Designing a minibinder for a bacterial DUF302 protein

The target is a bacterial DUF302 domain-containing protein: MRKQVSGKYDEVLAKIPELLKGEGFGVLTRIDVTATVKEKLGVDFRRYQILGACNPKLAHQALTYEVGLGVMLPCNVAVWEDDAGKVIVSAVDPLQTIASQDPNLEPIARQVREKLSRVLAQL

The starting design is a minibinder: SRLRRFIRRQERLRDRVIRQLERLVERYRRRRERGEEDNDDDRREFEAILARVASEQAPGVFANALQALLNA

Predicted complex (target, then binder):
């Protein structure tokens, strides 16, 4: 799920953790991709950050069903500036990835999608 | 099962991306030791990794690989 968002990169980035919290997601990880690739690779890169969002109740249900799903977690929300200077926010859609592989995951995946869609709608 | 085969593909992609990023880290380290200037080749390779992860719909794999790089 992807949205071009009105506003400046820093302002959009600052809103996301509170909107996620309102849907039961905590931010467990934060990767400043711009800074990381400059430091580790010597690469200049667009402003880009990845937030690892976790809803503990839904994550516990998913991992109880199939422990190997950990390779897909936490739910990532990416924020970047495109070449035109527009701010893009992208959140995982588990209905298209995980639930397509196993219908028993559909109820969990639907709840995650609905919650993350509401976060995107408020940006 | 289909789910477990999907998970294994994600794990293999993650491991491949980690190896690719580690090679870029090593090339950058060697350039610094030799006093060499940065060039666009490493940026282009990094962007190619990102494009492959996007085409395989595996953004979680990319984040996991970057986190492993940060912890190394």
């Amino acid at each position: 799920m992807r949205k071009q968002v009105s506003g400046k990169y820093d302002e959009v980035l600052a809103k996301i953790p509170e909107l996620l919290k309102g849907e039961g997601f905590g931010v467990l990880t934060r990767i400043d991709v711009t800074a990381t690739v400059k430091e580790k690779l010597g690469v200049d890169f667009r402003r880009y950050q990845i937030l690892g969002a976790c809803n503990p109740k839904l994550a516990h249900q998913a991992l109880t069903y199939e422990v190997g799903l950990g390779v897909m977690l936490p739910c990532n929300v990416a924020v970047w500036e495109d070449d035109a200077g527009k701010v893009i926010v992208s959140a995982v859609d588990p209905l298209q990835t995980i639930a397509s592989q196993d219908p028993n995951l559909e109820p969990i995946a639907r709840q995650v999608r609905e919650k993350l869609s509401r976060v995107l709608a408020q940006l | 099962s289909r789910l477990r085969r999907f998970i294994r593909r994600q794990e293999r992609l993650r491991d491949r991306v980690i190896r690719q990023l580690e090679r870029l880290v090593e090339r950058y380290r060697r350039r610094r030791e030799r006093g060499e200037e940065d060039n666009d080749d490493d940026r282009r390779e990094f962007e190619a990794i990102l494009a492959r992860v996007a085409s395989e719909q595996a953004p979680g794999v990319f984040a996991n690989a970057l986190q492993a790089l940060l912890n190394a």

All the structures and binding outcomes here are computed predictions, and none comes from an experiment.

What do R14K+D42L+Q57H do to the starting design? The binder's Arg14 grazes target Val71, its Asp42 target Leu41 and Val43, and its Gln57 target Thr97. The mutations are predicted to be harmless, but bring no gain and are not kept. His57 settles against the target's Thr97, Lys14 finds no steady partner, and Leu42 remains peripheral despite its greasier side chain.

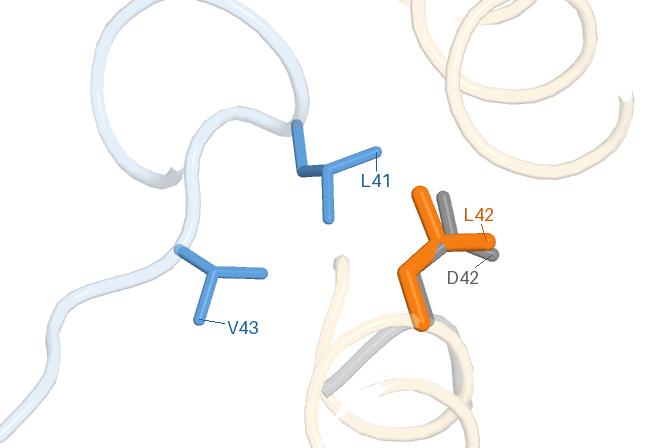
D42L beside target Leu41 and Val43, with the old side chain in gray, the new one in orange and target residues in blue. Dashes in these pictures mark polar contacts in a single prediction; the text follows the consensus of the predictions, so the two can differ.

How about R2Y+R31L+D42Q? In the binder's first helix, Arg2 hydrogen-bonds to the backbone of target Ser100, while Arg31, like Asp42 in the second helix, brushes target Leu41. Predicted affinity holds level. Tyr2 trades the hydrogen bond for contact with target Ile98, Leu31 has no lasting contact, and Gln42 bonds to the backbone of target Leu41. Gains and losses may cancel.

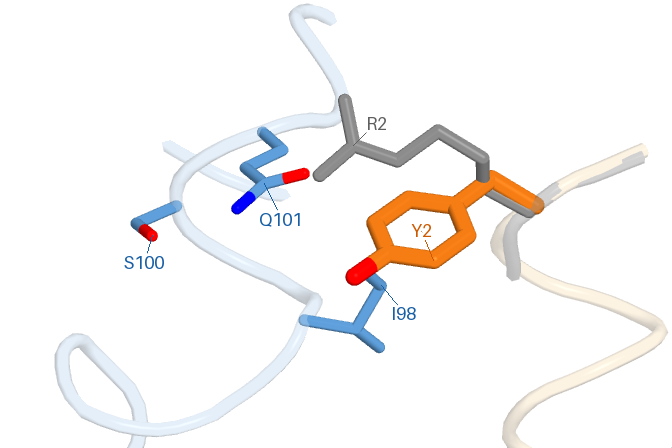
R2Y with target Ile98, Ser100 and Gln101.

What happens with R14V+Y28H? Arg14 is at the fringe of the interface, while the first helix's Tyr28 lies across target Lys40, Leu41 and Gly42, where a helix ends. The pair is predicted to impair binding. Val14 still only skims target Val71. His28 hydrogen-bonds to the backbone of target Leu41 but loses Lys40, which may matter, though neither mutation is tested alone.

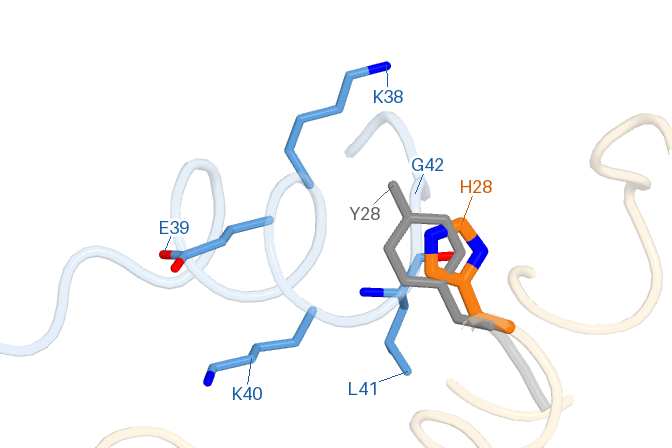
Y28H with the target stretch from Lys38 to Gly42.

How does R4K+R9P+Y28F fare? Besides Tyr28, this changes Arg4, which forms a salt bridge with target Glu66, and Arg9, which has no steady target contact. Predicted affinity falls sharply. Lys4 touches target Glu66 without the salt bridge, and Phe28 shifts to target Leu41 and Val43. Pro9 makes no contact, but proline lacks the backbone NH a helix needs, so it may disrupt the first helix.

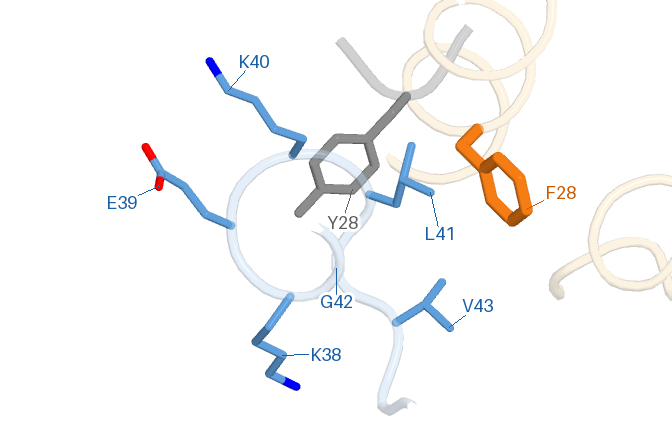
Y28F with the target stretch from Lys38 to Val43.

What comes of Y28F+D38W+Q67E? Along with Tyr28, it replaces the loop residue Asp38, lightly touching target Gly42, and the third helix's Gln67, lightly touching target Thr29 and Ile31. The set is predicted to be harmful. Trp38 reaches target Val43 and Phe45, Glu67 has no steady partner, and Phe28 retains only target Leu41. The binder shifts position, perhaps to accommodate the bulky tryptophan, and its Leu24 and Val25 lose their target contacts.

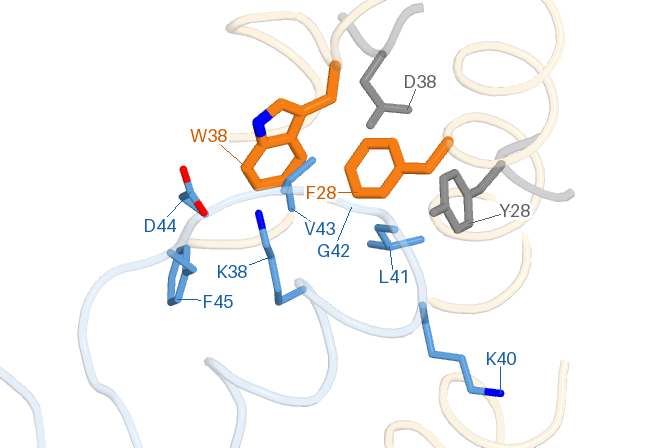
Y28F and D38W with target Lys38 and the stretch from Lys40 to Phe45.

Does F6H+L50M change anything? Phe6 in the first helix rests against target Met72 and Gln101, and Leu50 in the second against target Phe45. The pair is predicted to be harmless, without being helpful. His6 keeps the old partners and adds a hydrogen bond to the backbone of target Thr97, while Met50 extends to target Tyr48. These additions leave the outcome unmoved, and the starting design remains the best design so far.

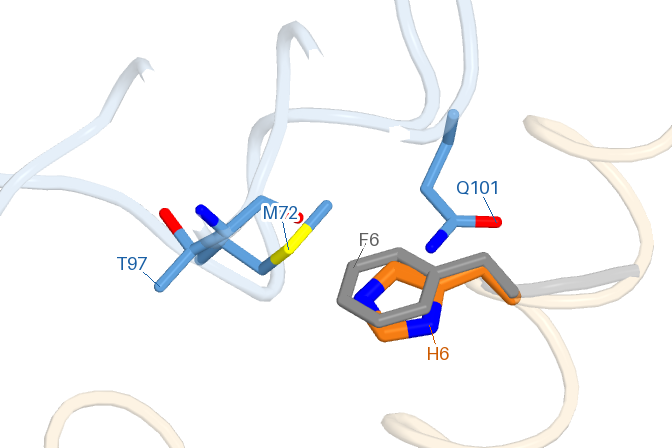
F6H with target Met72, Thr97 and Gln101.

And R2Y+R9Y+R31M? Of these first-helix arginines, Arg2 bonds to the backbone of target Ser100, Arg9 has no regular partner and Arg31 grazes target Leu41. Predicted affinity falls. Tyr2 only brushes target Gln101, and Tyr9 and Met31 make no steady contact. As in the earlier R2Y trial, binder Leu3 and Phe6 lose target Gln101, but this time nothing settles onto target Ile98, which may explain the difference.

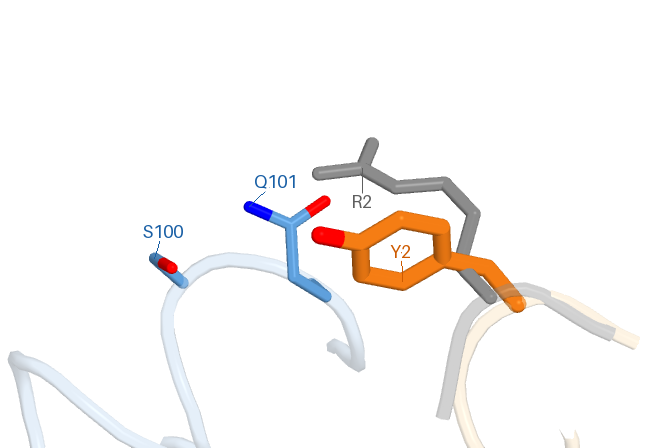
R2Y with target Ser100 and Gln101.

What is the effect of R2H+R4H+I7E? Arg2 and Arg4 hold the target's Ser100 backbone and Glu66, and Ile7 nestles against target Glu66, Gly68 and Leu69. The mutations are predicted to impair binding. His2 hydrogen-bonds to target Gln101, and His4 swaps the salt bridge for a hydrogen bond. Glu7 bonds to the backbone of target Leu69 but puts a negative charge beside target Glu66, so repulsion probably compounds the lost attraction.

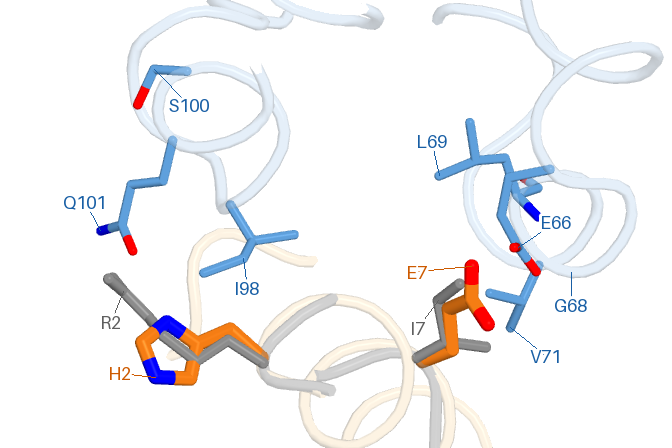
I7E and R2H with target Glu66, Gly68, Leu69, Val71, Ile98, Ser100 and Gln101.

How does the third helix take N64H+L70A? Its Asn64 hydrogen-bonds to the backbone of target Val71, and its Leu70 leans on target Ile31 and Thr36. Predicted affinity is essentially unchanged. His64 bonds to the backbone of both target Val71 and Leu73, while little Ala70 only skims target Thr36 and Lys40. New contacts nearby, including binder Gln67 against target Ile31, may make up for the missing leucine.

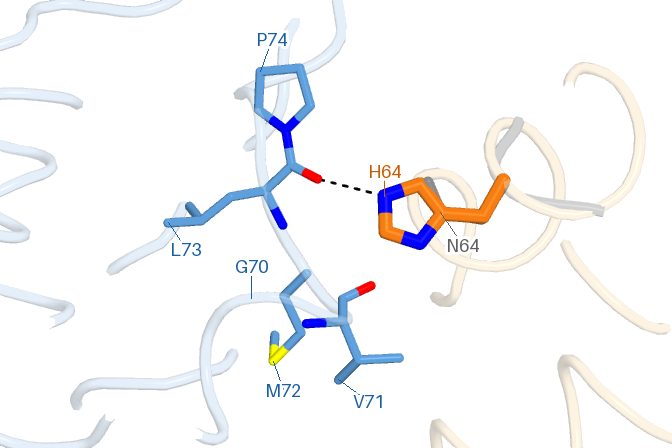
N64H with the target stretch from Gly70 to Pro74.

What about F6H+V25A+G60A? Phe6 contacts target Met72 and Gln101, the first helix's Val25 sits against target Lys40 and Leu41, and the third helix's Gly60 grazes target Asn76. The set is predicted to improve binding and becomes the best design so far, so later trials build on it. His6 again bonds to the backbone of target Thr97, Ala25 loosens its contacts, and Ala60 meets target Met72. Since F6H brought no gain alongside L50M, Ala60 is a plausible contributor: it adds nonpolar contact and suits a helix better than glycine. The trial does not isolate it, though.

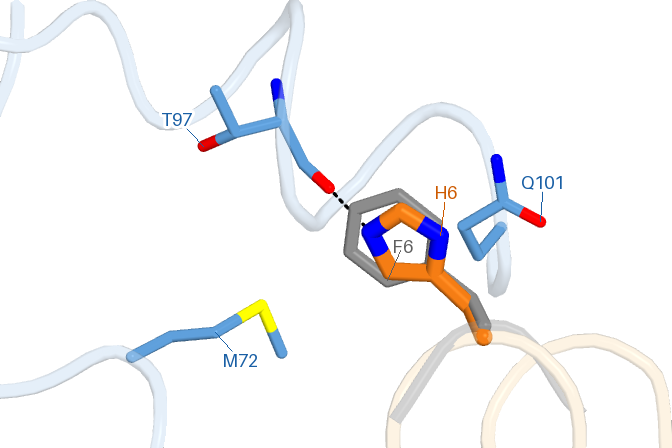
F6H with target Met72, Thr97 and Gln101.

Where does D38M+L69D lead? The binder's Asp38 now forms a salt bridge with target Lys38 and touches Gly42, and its Leu69, in the third helix, lies against target Lys40 and Leu41. The pair is predicted to be very harmful. Met38 touches target Gly42 and Val43 but cannot pair with a charge. Asp69 just brushes target Lys40 and loses Leu41. Giving up a salt bridge and hydrophobic contact together probably explains the size of the drop.

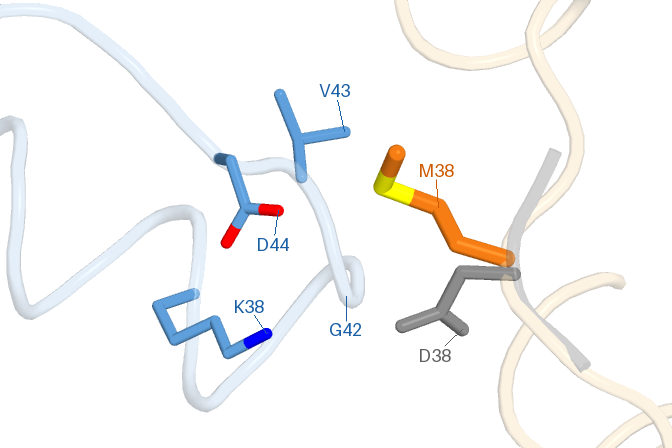
D38M with target Lys38, Gly42, Val43 and Asp44.

What does L3I+Y28F do? The binder's Leu3 sits among target Glu66, Gln101, Asp102 and Leu105, and its Tyr28 still spans target Lys40 to Gly42. Predicted affinity stays about the same. Ile3 exchanges target Glu66 for Leu69 and keeps the rest, while Phe28 preserves all of tyrosine's partners. The hydroxyl seems dispensable here, suggesting that the earlier Y28F losses depended on the accompanying mutations or the surrounding design.

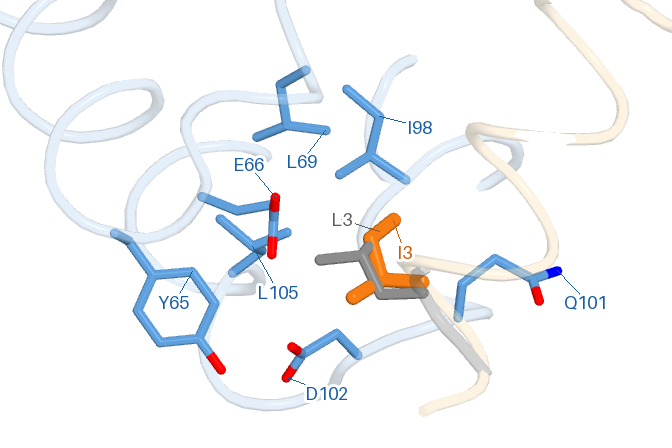
L3I with target Tyr65, Glu66, Leu69, Ile98, Gln101, Asp102 and Leu105.

How does Y28R+L69I turn out? The binder's Tyr28 and Leu69 both press against target Lys40 and Leu41, from different helices. The combination is predicted to impair binding. Arg28 hydrogen-bonds to the backbone of target Glu39 but loses Lys40, and Ile69 touches target Thr36 and Lys40 but loses Leu41. Thinner coverage of this helix end is the likely cost.

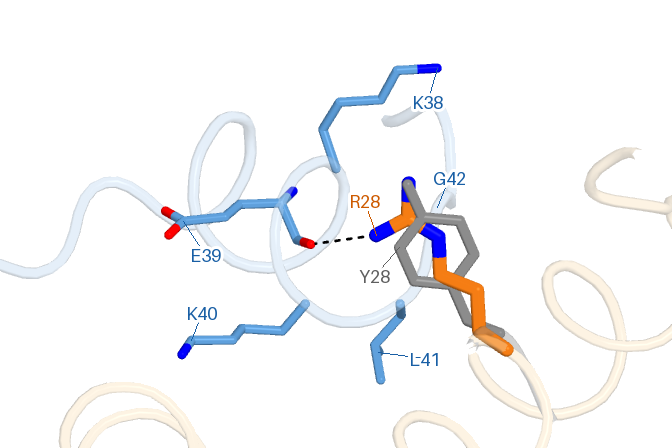
Y28R with the target stretch from Lys38 to Gly42.

What follows from R4Y+F46I+A60I? Arg4 pairs with target Glu66, the second helix's Phe46 fits against target Val37, Leu41 and Phe45, and Ala60 touches target Met72. Predicted affinity falls. Ile46 keeps its partners and adds target Val43, and Ile60 spreads to target Leu73, Pro74 and Asn76. Tyr4, however, has no steady contact, and the binder's Ile7 and Phe62 lose target Leu69 and Ile50 respectively. The lost salt bridge is one suspect, and the larger residue at 60 may also unsettle the fit.

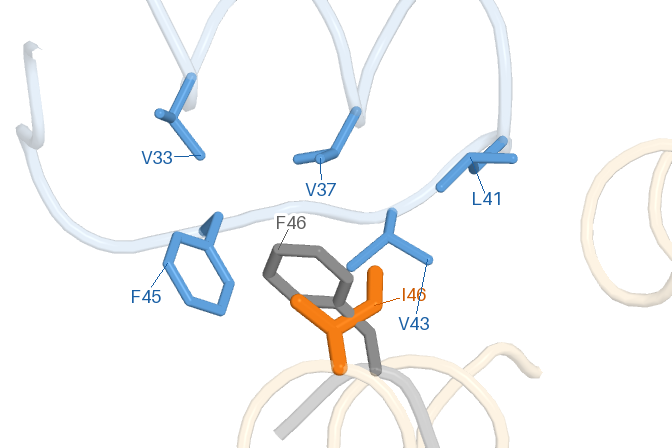
F46I with target Val33, Val37, Leu41, Val43 and Phe45.

Does D42N+A72Q make a difference? Asp42 is in light contact with target Leu41 and Val43, as is the binder's terminal Ala72 with target Lys40. The pair is predicted to be helpful and is carried forward as the best design so far. Gln72 remains marginal. Asn42, whose amide can donate a hydrogen bond, now bonds to the backbone of target Leu41, and binder Asn39 bonds to the backbone of target Leu41 and Gly42. This may cap the target's helix end, although Gln42 made a similar bond earlier without a net gain.

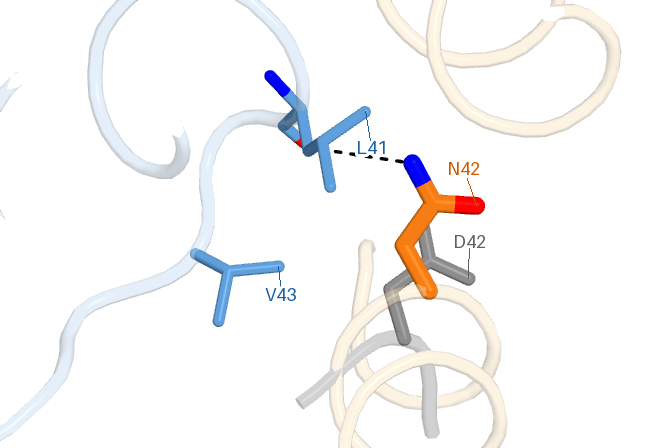
D42N with target Leu41 and Val43.

What happens with Y28H+N39H? Tyr28 covers target Lys40 to Gly42, and the loop residue Asn39 makes those backbone hydrogen bonds. The mutations are predicted to be harmless, with no gain, and are set aside. His28 keeps all of tyrosine's partners this time, including target Lys40. His39 has no steady contact, so the Asn39 bonds appear not to be essential.

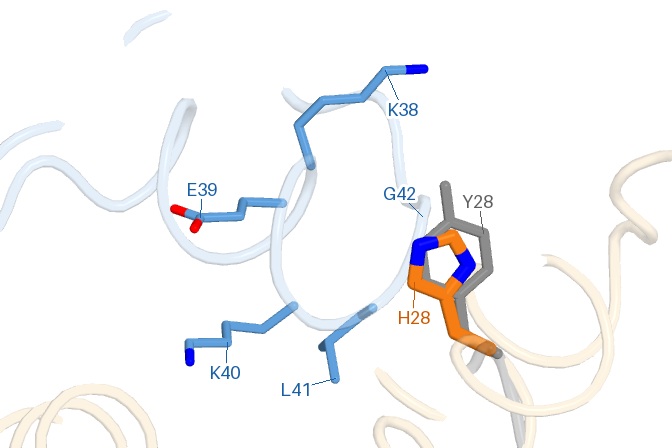
Y28H with the target stretch from Lys38 to Gly42.

How about A25L+E47Q+F62L? Ala25 grazes target Lys40 and Leu41, the second helix's Glu47 grazes target Phe45, and the third helix's Phe62 rests on target Ile50. Predicted affinity hardly moves. Leu25 makes firmer contact with target Lys40, Gln47 has no steady partner, and Leu62 only skims target Ile50. Binder Arg29 also comes near the like-charged target Lys40, so the closer fit at 25 may be offset elsewhere.

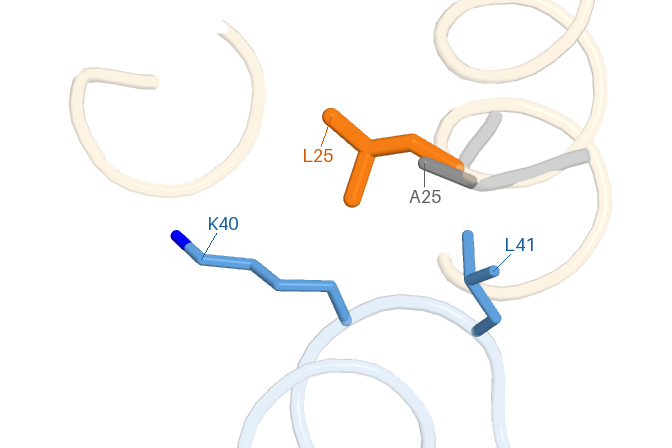
A25L with target Lys40 and Leu41.

The best design overall carries F6H+V25A+G60A+D42N+A72Q. It has a confidently modelled interface and is predicted to bind much better than the starting design: SRLRRHIRRQERLRDRVIRQLERLAERYRRRRERGEEDNDDNRREFEAILARVASEQAPAVFANALQALLNQ

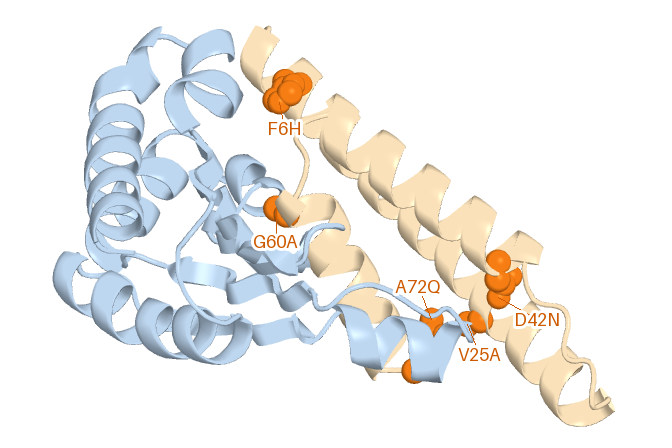
The final complex, with the target in pale blue, the binder in pale orange and side chains that differ from the start as orange spheres.

So what does this target want? Because mutations came in groups, the lessons rest on patterns. Around the target's Glu66 and Met72, the predictions favor arginine at binder position 4, nonpolar side chains at 3 and 7, and a ring such as histidine at 6. Every trial that replaces Arg4 loses its salt bridge and lowers predicted affinity. Alanine at 60 offers a small, helix-friendly contact with target Met72.

Around the target's Lys40 and Leu41, the predictions favor leucine at binder position 69 and a ring at 28. Tyrosine, phenylalanine and histidine can all serve at 28, but predicted affinity falls in every trial where that position loses target Lys40. Asparagine at 42 suits the exposed target backbone. Binder Leu24, Phe46 and Leu50 cover the hydrophobic patch of target Val37, Leu41 and Phe45, while binder Phe62, Ala63 and Leu66 cover target Ile31, Val33 and Ile50, though several of these were never varied.

The predictions argue against proline inside the first helix, acidic residues at binder positions 7 and 69, and replacing Asp38 with a hydrophobic residue. They also give little reward for extra contacts that come at the expense of existing ones.